Biochemist: The target is MobI from Alcaligenaceae: MRDWEHLSRTNETSERDDVTSDELDSVGRTFVQNVRDLVEQELYVVATDARKAADIFWEINQEVRESGVAGEQGYFGTRVRVLNKSIAATWHKNRFVPGPGDKKKVFSTHLEKGLGPRYPTKTFKGARDWELEAIQVTEDRYSLLRQRSNALSKIRRALSEYERLLDKCYQE

The starting minibinder is: QKPFSELALRALEVASRLFDETDGAISFDAFYAAIQKEMDGKFTREQVEAIYRFFKGEDDDLSPLAEAADR

Co-folded model of the target and the binder:
């Protein structure tokens, strides 16, 4: 337990702290490392949760595909990656290109989200009715998870600034 | 509706990989340089731009690419 009452008293008394600057620096460095590790752990939690949301979308997509109903196959896909210590929960649209011998080839085009936490609804122009509903549910989850990932990045940046201040206090 | 040649399809495959590797953020200049390096400079700037706009979702028109296949 921290002795906050000790710290409430003035340092004008004859009482002195025996804790060295090296010990205070060491405690600060341990704090930085522990928080850095916890932020990394929480990012894995966020990314895992985003992947579960993507899996639910793909389960719905697969059910429609297996139903065999003509004209209901979806055009959109999603994936979750971790890039630059943040989640990338993204959408792509499948495009069909005719090849030799009437073969069709499928190419996925990446869709641009912009700066907000959600893809604009117009991004999904041409989605099937079922598909747009599934996308909206998935995006509701993604939006919050992207915001959590962004908050973790802010913590990481604040931690780096704190570490630079430890350098100035104890090692410069 | 003319089918694309194997060469054109290979360029589209390269483009798809480049967009995937960059999560769609690749600039045109970087894309142009990478495409022409992989394709030995066989495509005009107009053709590469058509591919780029296609993968950006800006335009569906790949007709400049189909015309090259006829030469």
């Amino acid at each position: 337990m921290r002795d906050w009452e000790h710290l409430s008293r003035t340092n004008e008394t004859s009482e002195r702290d025996d804790v060295t600057s090296d010990e205070l620096d060491s405690v600060g460095r341990t704090f930085v490392q522990n928080v850095r590790d916890l932020v990394e752990q929480e990012l894995y939690v966020v990314a895992t949760d985003a992947r579960k949301a993507a899996d639910i979308f793909w389960e719905i997509n697969q059910e429609v595909r297996e139903s065999g109903v003509a004209g209901e196959q979806g055009y959109f896909g999603t994936r979750v990656r971790v890039l630059n210590k943040s989640i990338a929960a993204t959408w792509h649209k499948n495009r069909f290109v005719p090849g030799p011998g009437d073969k069709k080839k499928v190419f996925s085009t990446h869709l641009e989200k912009g700066l907000g936490p959600r893809y604009p609804t117009k991004t999904f122009k041409g989605a099937r009715d079922w598909e747009l509903e599934a996308i909206q549910v998935t995006e509701d989850r993604y939006s919050l998870l992207r915001q959590r990932s962004n908050a973790l990045s802010k913590i990481r940046r604040a931690l780096s600034e704190y570490e630079r201040l430890l350098d100035k206090c104890y090692q410069e | 509706q003319k089918p694309f040649s194997e060469l054109a399809l290979r360029a589209l495959e390269v483009a798809s990989r480049l967009f995937d590797e960059t999560d769609g953020a690749i600039s045109f200049d970087a894309f142009y340089a990478a495409i022409q390096k992989e394709m030995d400079g066989k495509f005009t700037r107009e053709q590469v731009e058509a591919i780029y706009r296609f993968f950006k979702g800006e335009d569906d028109d790949l007709s400049p690419l189909a015309e090259a296949a006829d030469r």

Structural biologist: Every structure and every effect on binding here is a prediction, presumably a reasonable guess, and none is measured.

Biochemist: Does F19T sacrifice binding strength?

Structural biologist: No, predicted strength is preserved. Phe19, on the binder's first helix, only grazes target His110, and threonine makes no steady contact, so there seems little to lose. The starting design remains the current lead.

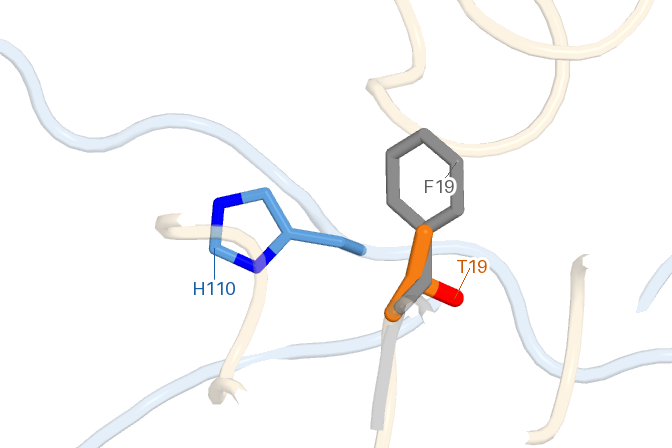
F19T near target His110, with the old side chain gray, the new one orange and target residues blue. Only one of the repeated predictions is pictured each time, with dashes for its possible hydrogen bonds; the description keeps to bonds found in a majority of the models.

Biochemist: Is complex formation favoured or disfavoured by D59F?

Structural biologist: Neither, in the prediction. At this binder loop position, neither aspartate nor phenylalanine steadily touches the target. The mutation is dropped.

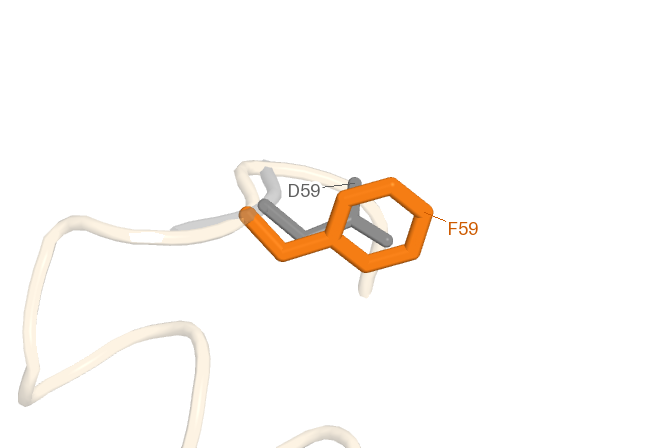
D59F, with no target residue near enough to be drawn.

Biochemist: Would P3Q with F55K disrupt binding?

Structural biologist: No, predicted binding looks about the same, though the pose is uncertain. In the current lead, binder Pro3 rests on target Gly99, and Phe55, on the third helix, lies against target Phe107 and Thr109. I cannot say what replaces those contacts, and neither mutation is kept.

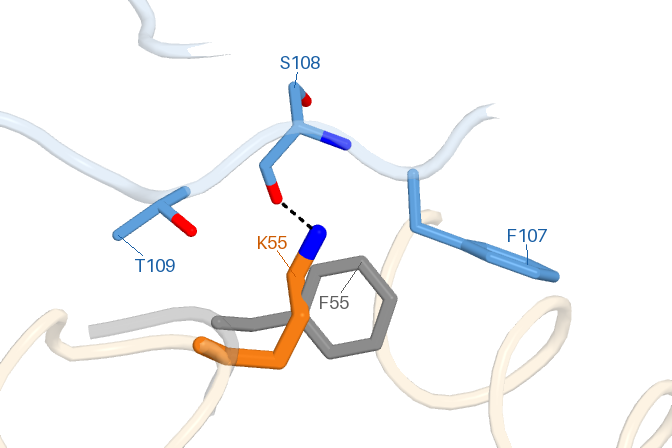
F55K with target Phe107, Ser108 and Thr109.

Biochemist: Does F4V with D20F give the target a stronger partner?

Structural biologist: Yes, a much stronger predicted partner, and it becomes the current lead. In the binder's opening loop, Val4 keeps phenylalanine's contact with target Val97 and its backbone hydrogen bond to Pro98, though it no longer packs against that proline. On the first helix, Phe20 trades aspartate's salt bridge with target Arg79 for packing, while the backbone hydrogen bond involving target Arg81 survives. An aromatic ring can lie well along an arginine side chain.

Elsewhere, binder Glu6 and Leu9 reach target Lys103, Leu62 meets target Val97, and Pro3 leaves target Gly99. The two mutations share the credit.

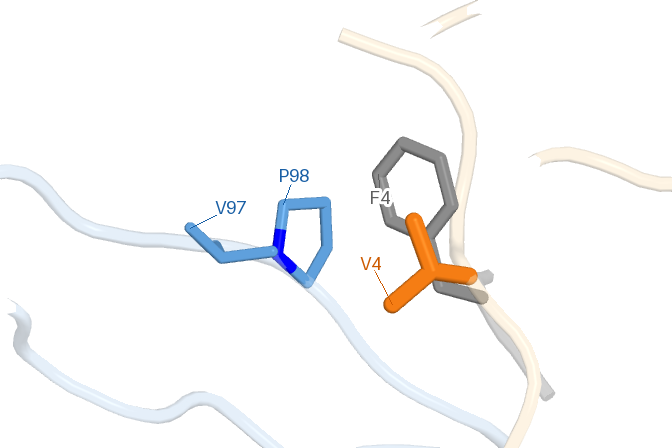
F4V with target Val97 and Pro98.

Biochemist: Is L12W with E13Q likely to hurt the interaction?

Structural biologist: Yes, it is predicted to hurt badly, and no reliable pose emerges. On the binder's first helix, Leu12 sits against target Val97 and Phe107, while Glu13 touches Phe107 and pairs with target Lys105. Tryptophan may be too bulky and glutamine lacks the charge, but I cannot separate their effects. Both are dropped.

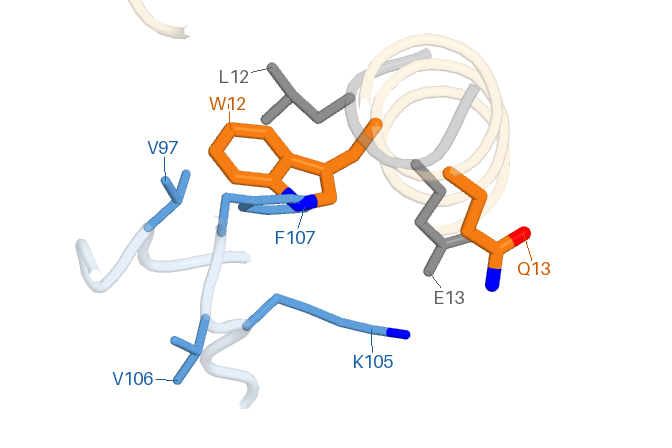
L12W and E13Q laid onto the earlier pose, with target Val97, Lys105, Val106 and Phe107.

Biochemist: Does E13R alone sacrifice binding strength?

Structural biologist: Yes, predicted strength falls, so Glu13 stays. Arginine loses the Phe107 contact and puts a positive charge beside target Lys105, probably turning attraction into repulsion. Binder Glu6 and Leu9 also shift from target Lys103 to Pro100.

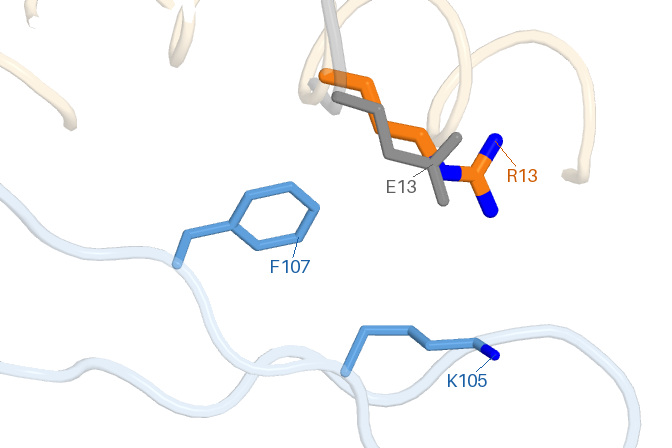
E13R with target Lys105 and Phe107.

Biochemist: Is complex formation favoured or disfavoured by F20N with L62I?

Structural biologist: Disfavoured, in the prediction, and neither is kept. Binder Asn20 gives up the contacts with target Arg79 and Arg81 and merely brushes His110, while Ile62, in a binder loop, still touches target Val97. Binder Asp23 loses target Leu83, and new contacts, including a salt bridge from binder Lys56 to target Glu112, do not compensate. I suspect the missing ring, though this pair cannot prove it.

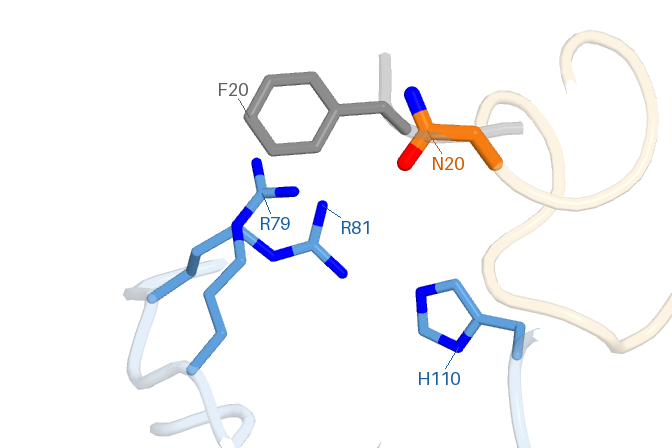
F20N with target Arg79, Arg81 and His110.

Biochemist: Would K2R with E21K disrupt binding?

Structural biologist: No, modelled binding looks undisturbed. Either side chain at binder position 2 just skims target Pro98, and Lys21, on the first helix, loses only glutamate's faint touch on target Arg81. Both positions seem peripheral, and the current lead stands.

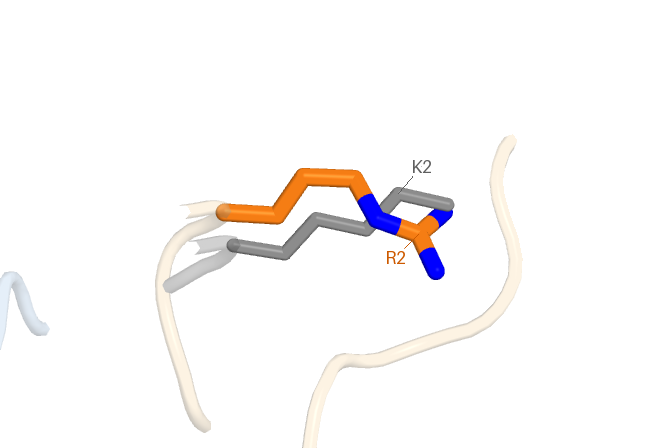
K2R, with no target residue near enough to be drawn.

Biochemist: Does V4L give the target a stronger partner?

Structural biologist: No, a weaker one is predicted, so Val4 stays. Leucine keeps the contact with target Val97 and the backbone bond to Pro98. However, binder Glu6 and Leu9 lose target Lys103, and binder Phe54 loses Val97. Those Lys103 contacts are also absent in the starting design with Phe4, so a larger side chain here may nudge its neighbours out of place.

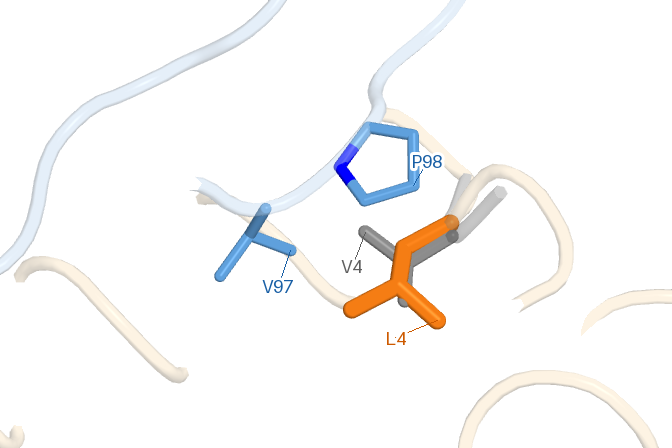
V4L with target Val97 and Pro98.

Biochemist: Is K56R with D59S likely to hurt the interaction?

Structural biologist: No, it is predicted to help, and this design becomes the current lead. Arg56, on the binder's third helix, grazes target His110 just as lysine does. Ser59 lightly touches target Arg95, where aspartate has no steady contact. Such faint contacts do not explain the gain, and I cannot assign it to either mutation.

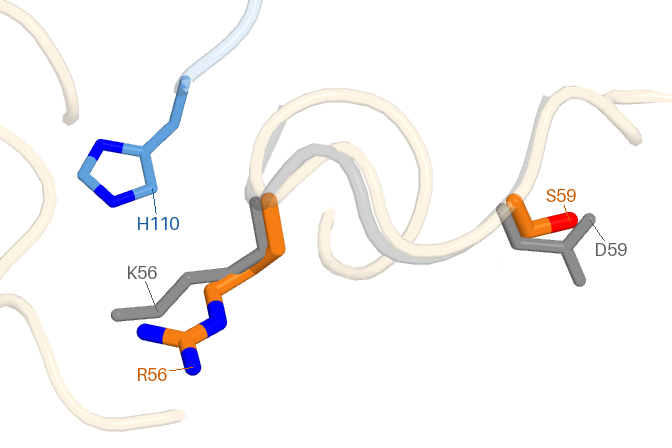
K56R and D59S with target His110.

Biochemist: Does L12M with F54A sacrifice binding strength?

Structural biologist: Yes, predicted strength drops, and both are discarded. Binder Met12 retains leucine's contacts with target Val97 and Phe107. On the third helix, Phe54 spans target Arg95, Val97 and Thr109, whereas alanine scarcely reaches Arg95 and Thr109. That lost packing is the likelier cause, although methionine may contribute.

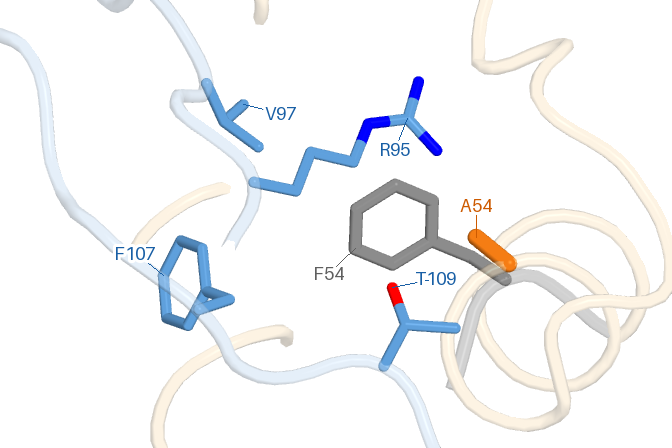
F54A with target Arg95, Val97, Phe107 and Thr109.

Biochemist: Is complex formation favoured or disfavoured by F20Q?

Structural biologist: Strongly disfavoured, in the prediction, so Phe20 stays. Its ring lies against target Arg79 and Arg81, while glutamine holds no steady contact. Binder Phe55 also loses its backbone hydrogen bond to target His110, though Phe54 gains one to target Arg95. Together with the aspartate and asparagine designs, this suggests that a broad ring suits these arginines better than a smaller polar group.

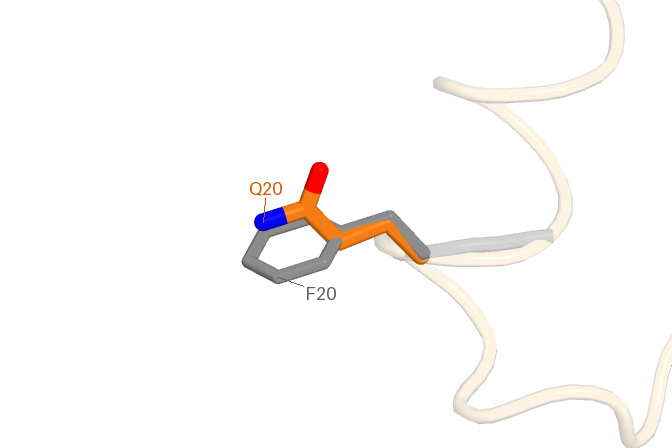
F20Q, with the old binder laid onto the new pose and no target residue near enough to be drawn.

Biochemist: Would V4E disrupt binding?

Structural biologist: Yes, predicted binding is severely disrupted, with no trustworthy pose. Binder Val4 offers target Val97 a compact hydrophobic partner, and glutamate would presumably bring an unpaired charge to that spot. Valine is retained.

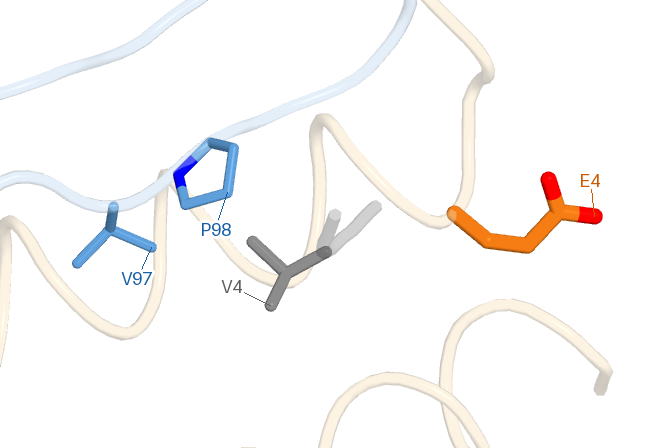
V4E laid onto the earlier pose, with target Val97 and Pro98.

Biochemist: Does L12E give the target a stronger partner?

Structural biologist: No, a far weaker one is predicted, again without a dependable pose. Binder Leu12 covers target Val97 and Phe107, and burying a carboxylate against those nonpolar side chains is probably costly. Leucine stays.

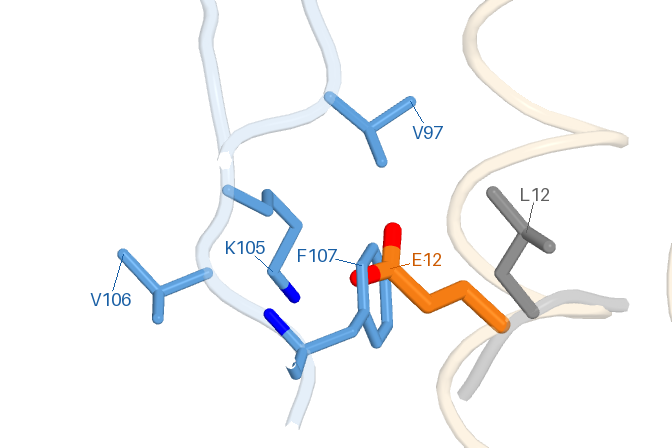
L12E laid onto the earlier pose, with target Val97, Lys105, Val106 and Phe107.

Biochemist: Is S16E likely to hurt the interaction?

Structural biologist: No, it is predicted to help, and it joins the current lead. Ser16, on the binder's first helix, hardly reaches target Phe107. The longer glutamate lies against that ring and hydrogen-bonds to the backbone of target Ser108. Its carboxylate thus has a polar partner, which may be why an acid suits this position.

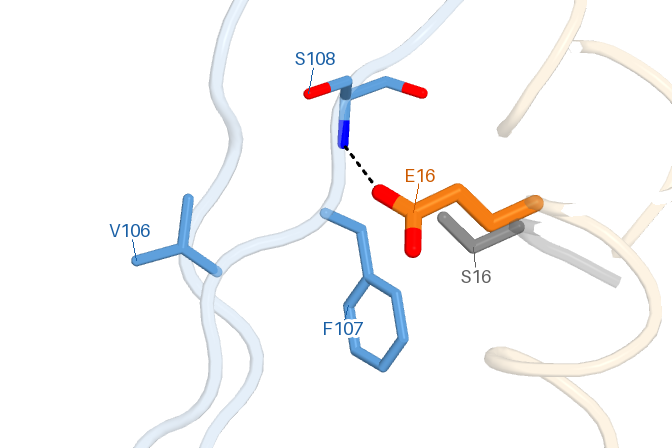
S16E with target Val106, Phe107 and Ser108.

Biochemist: Which design is best overall?

Structural biologist: The one carrying F4V, S16E, D20F, K56R and D59S. It is predicted to bind far better than the starting design, with a confidently modelled interface: QKPVSELALRALEVAERLFFETDGAISFDAFYAAIQKEMDGKFTREQVEAIYRFFRGESDDLSPLAEAADR

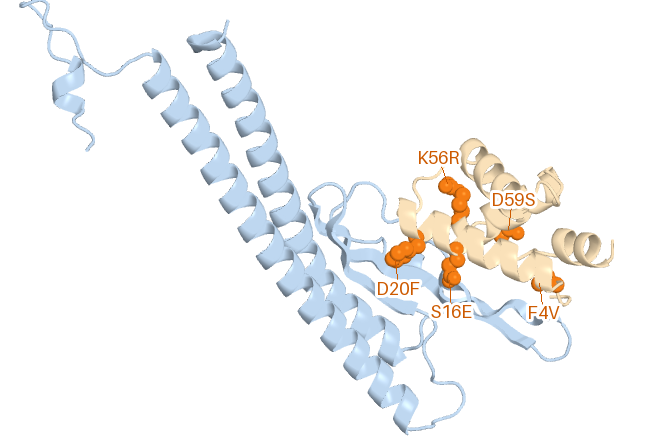
The final complex, with the target pale blue, the binder pale orange and side chains that differ from the start as orange spheres.

Biochemist: So what does this target want from a binder?

Structural biologist: The predictions favour hydrophobic cover for the target's strands around Val97, Phe107 and Thr109. The binder supplies it with a compact valine at position 4, leucine at 12 and phenylalanines at 54 and 55, although the need for Phe55 is unsettled. They also favour an aromatic ring at binder position 20, against target Arg79 and Arg81.

Around that patch, they favour acids with partners. Binder Glu13 pairs with target Lys105, and Glu16 reaches the target backbone at Ser108. Binder Glu6, Asp23 and Asp60 pair with target Lys103, Arg81 and Arg95 respectively, though none is tested by mutation. Binder Arg56 and Ser59 are favoured together, for unclear reasons.

The predictions argue against acids at binder positions 4 and 12, a larger side chain at 4, a positive charge at 13, polar amides at 20 and, less certainly, removing the ring at 54.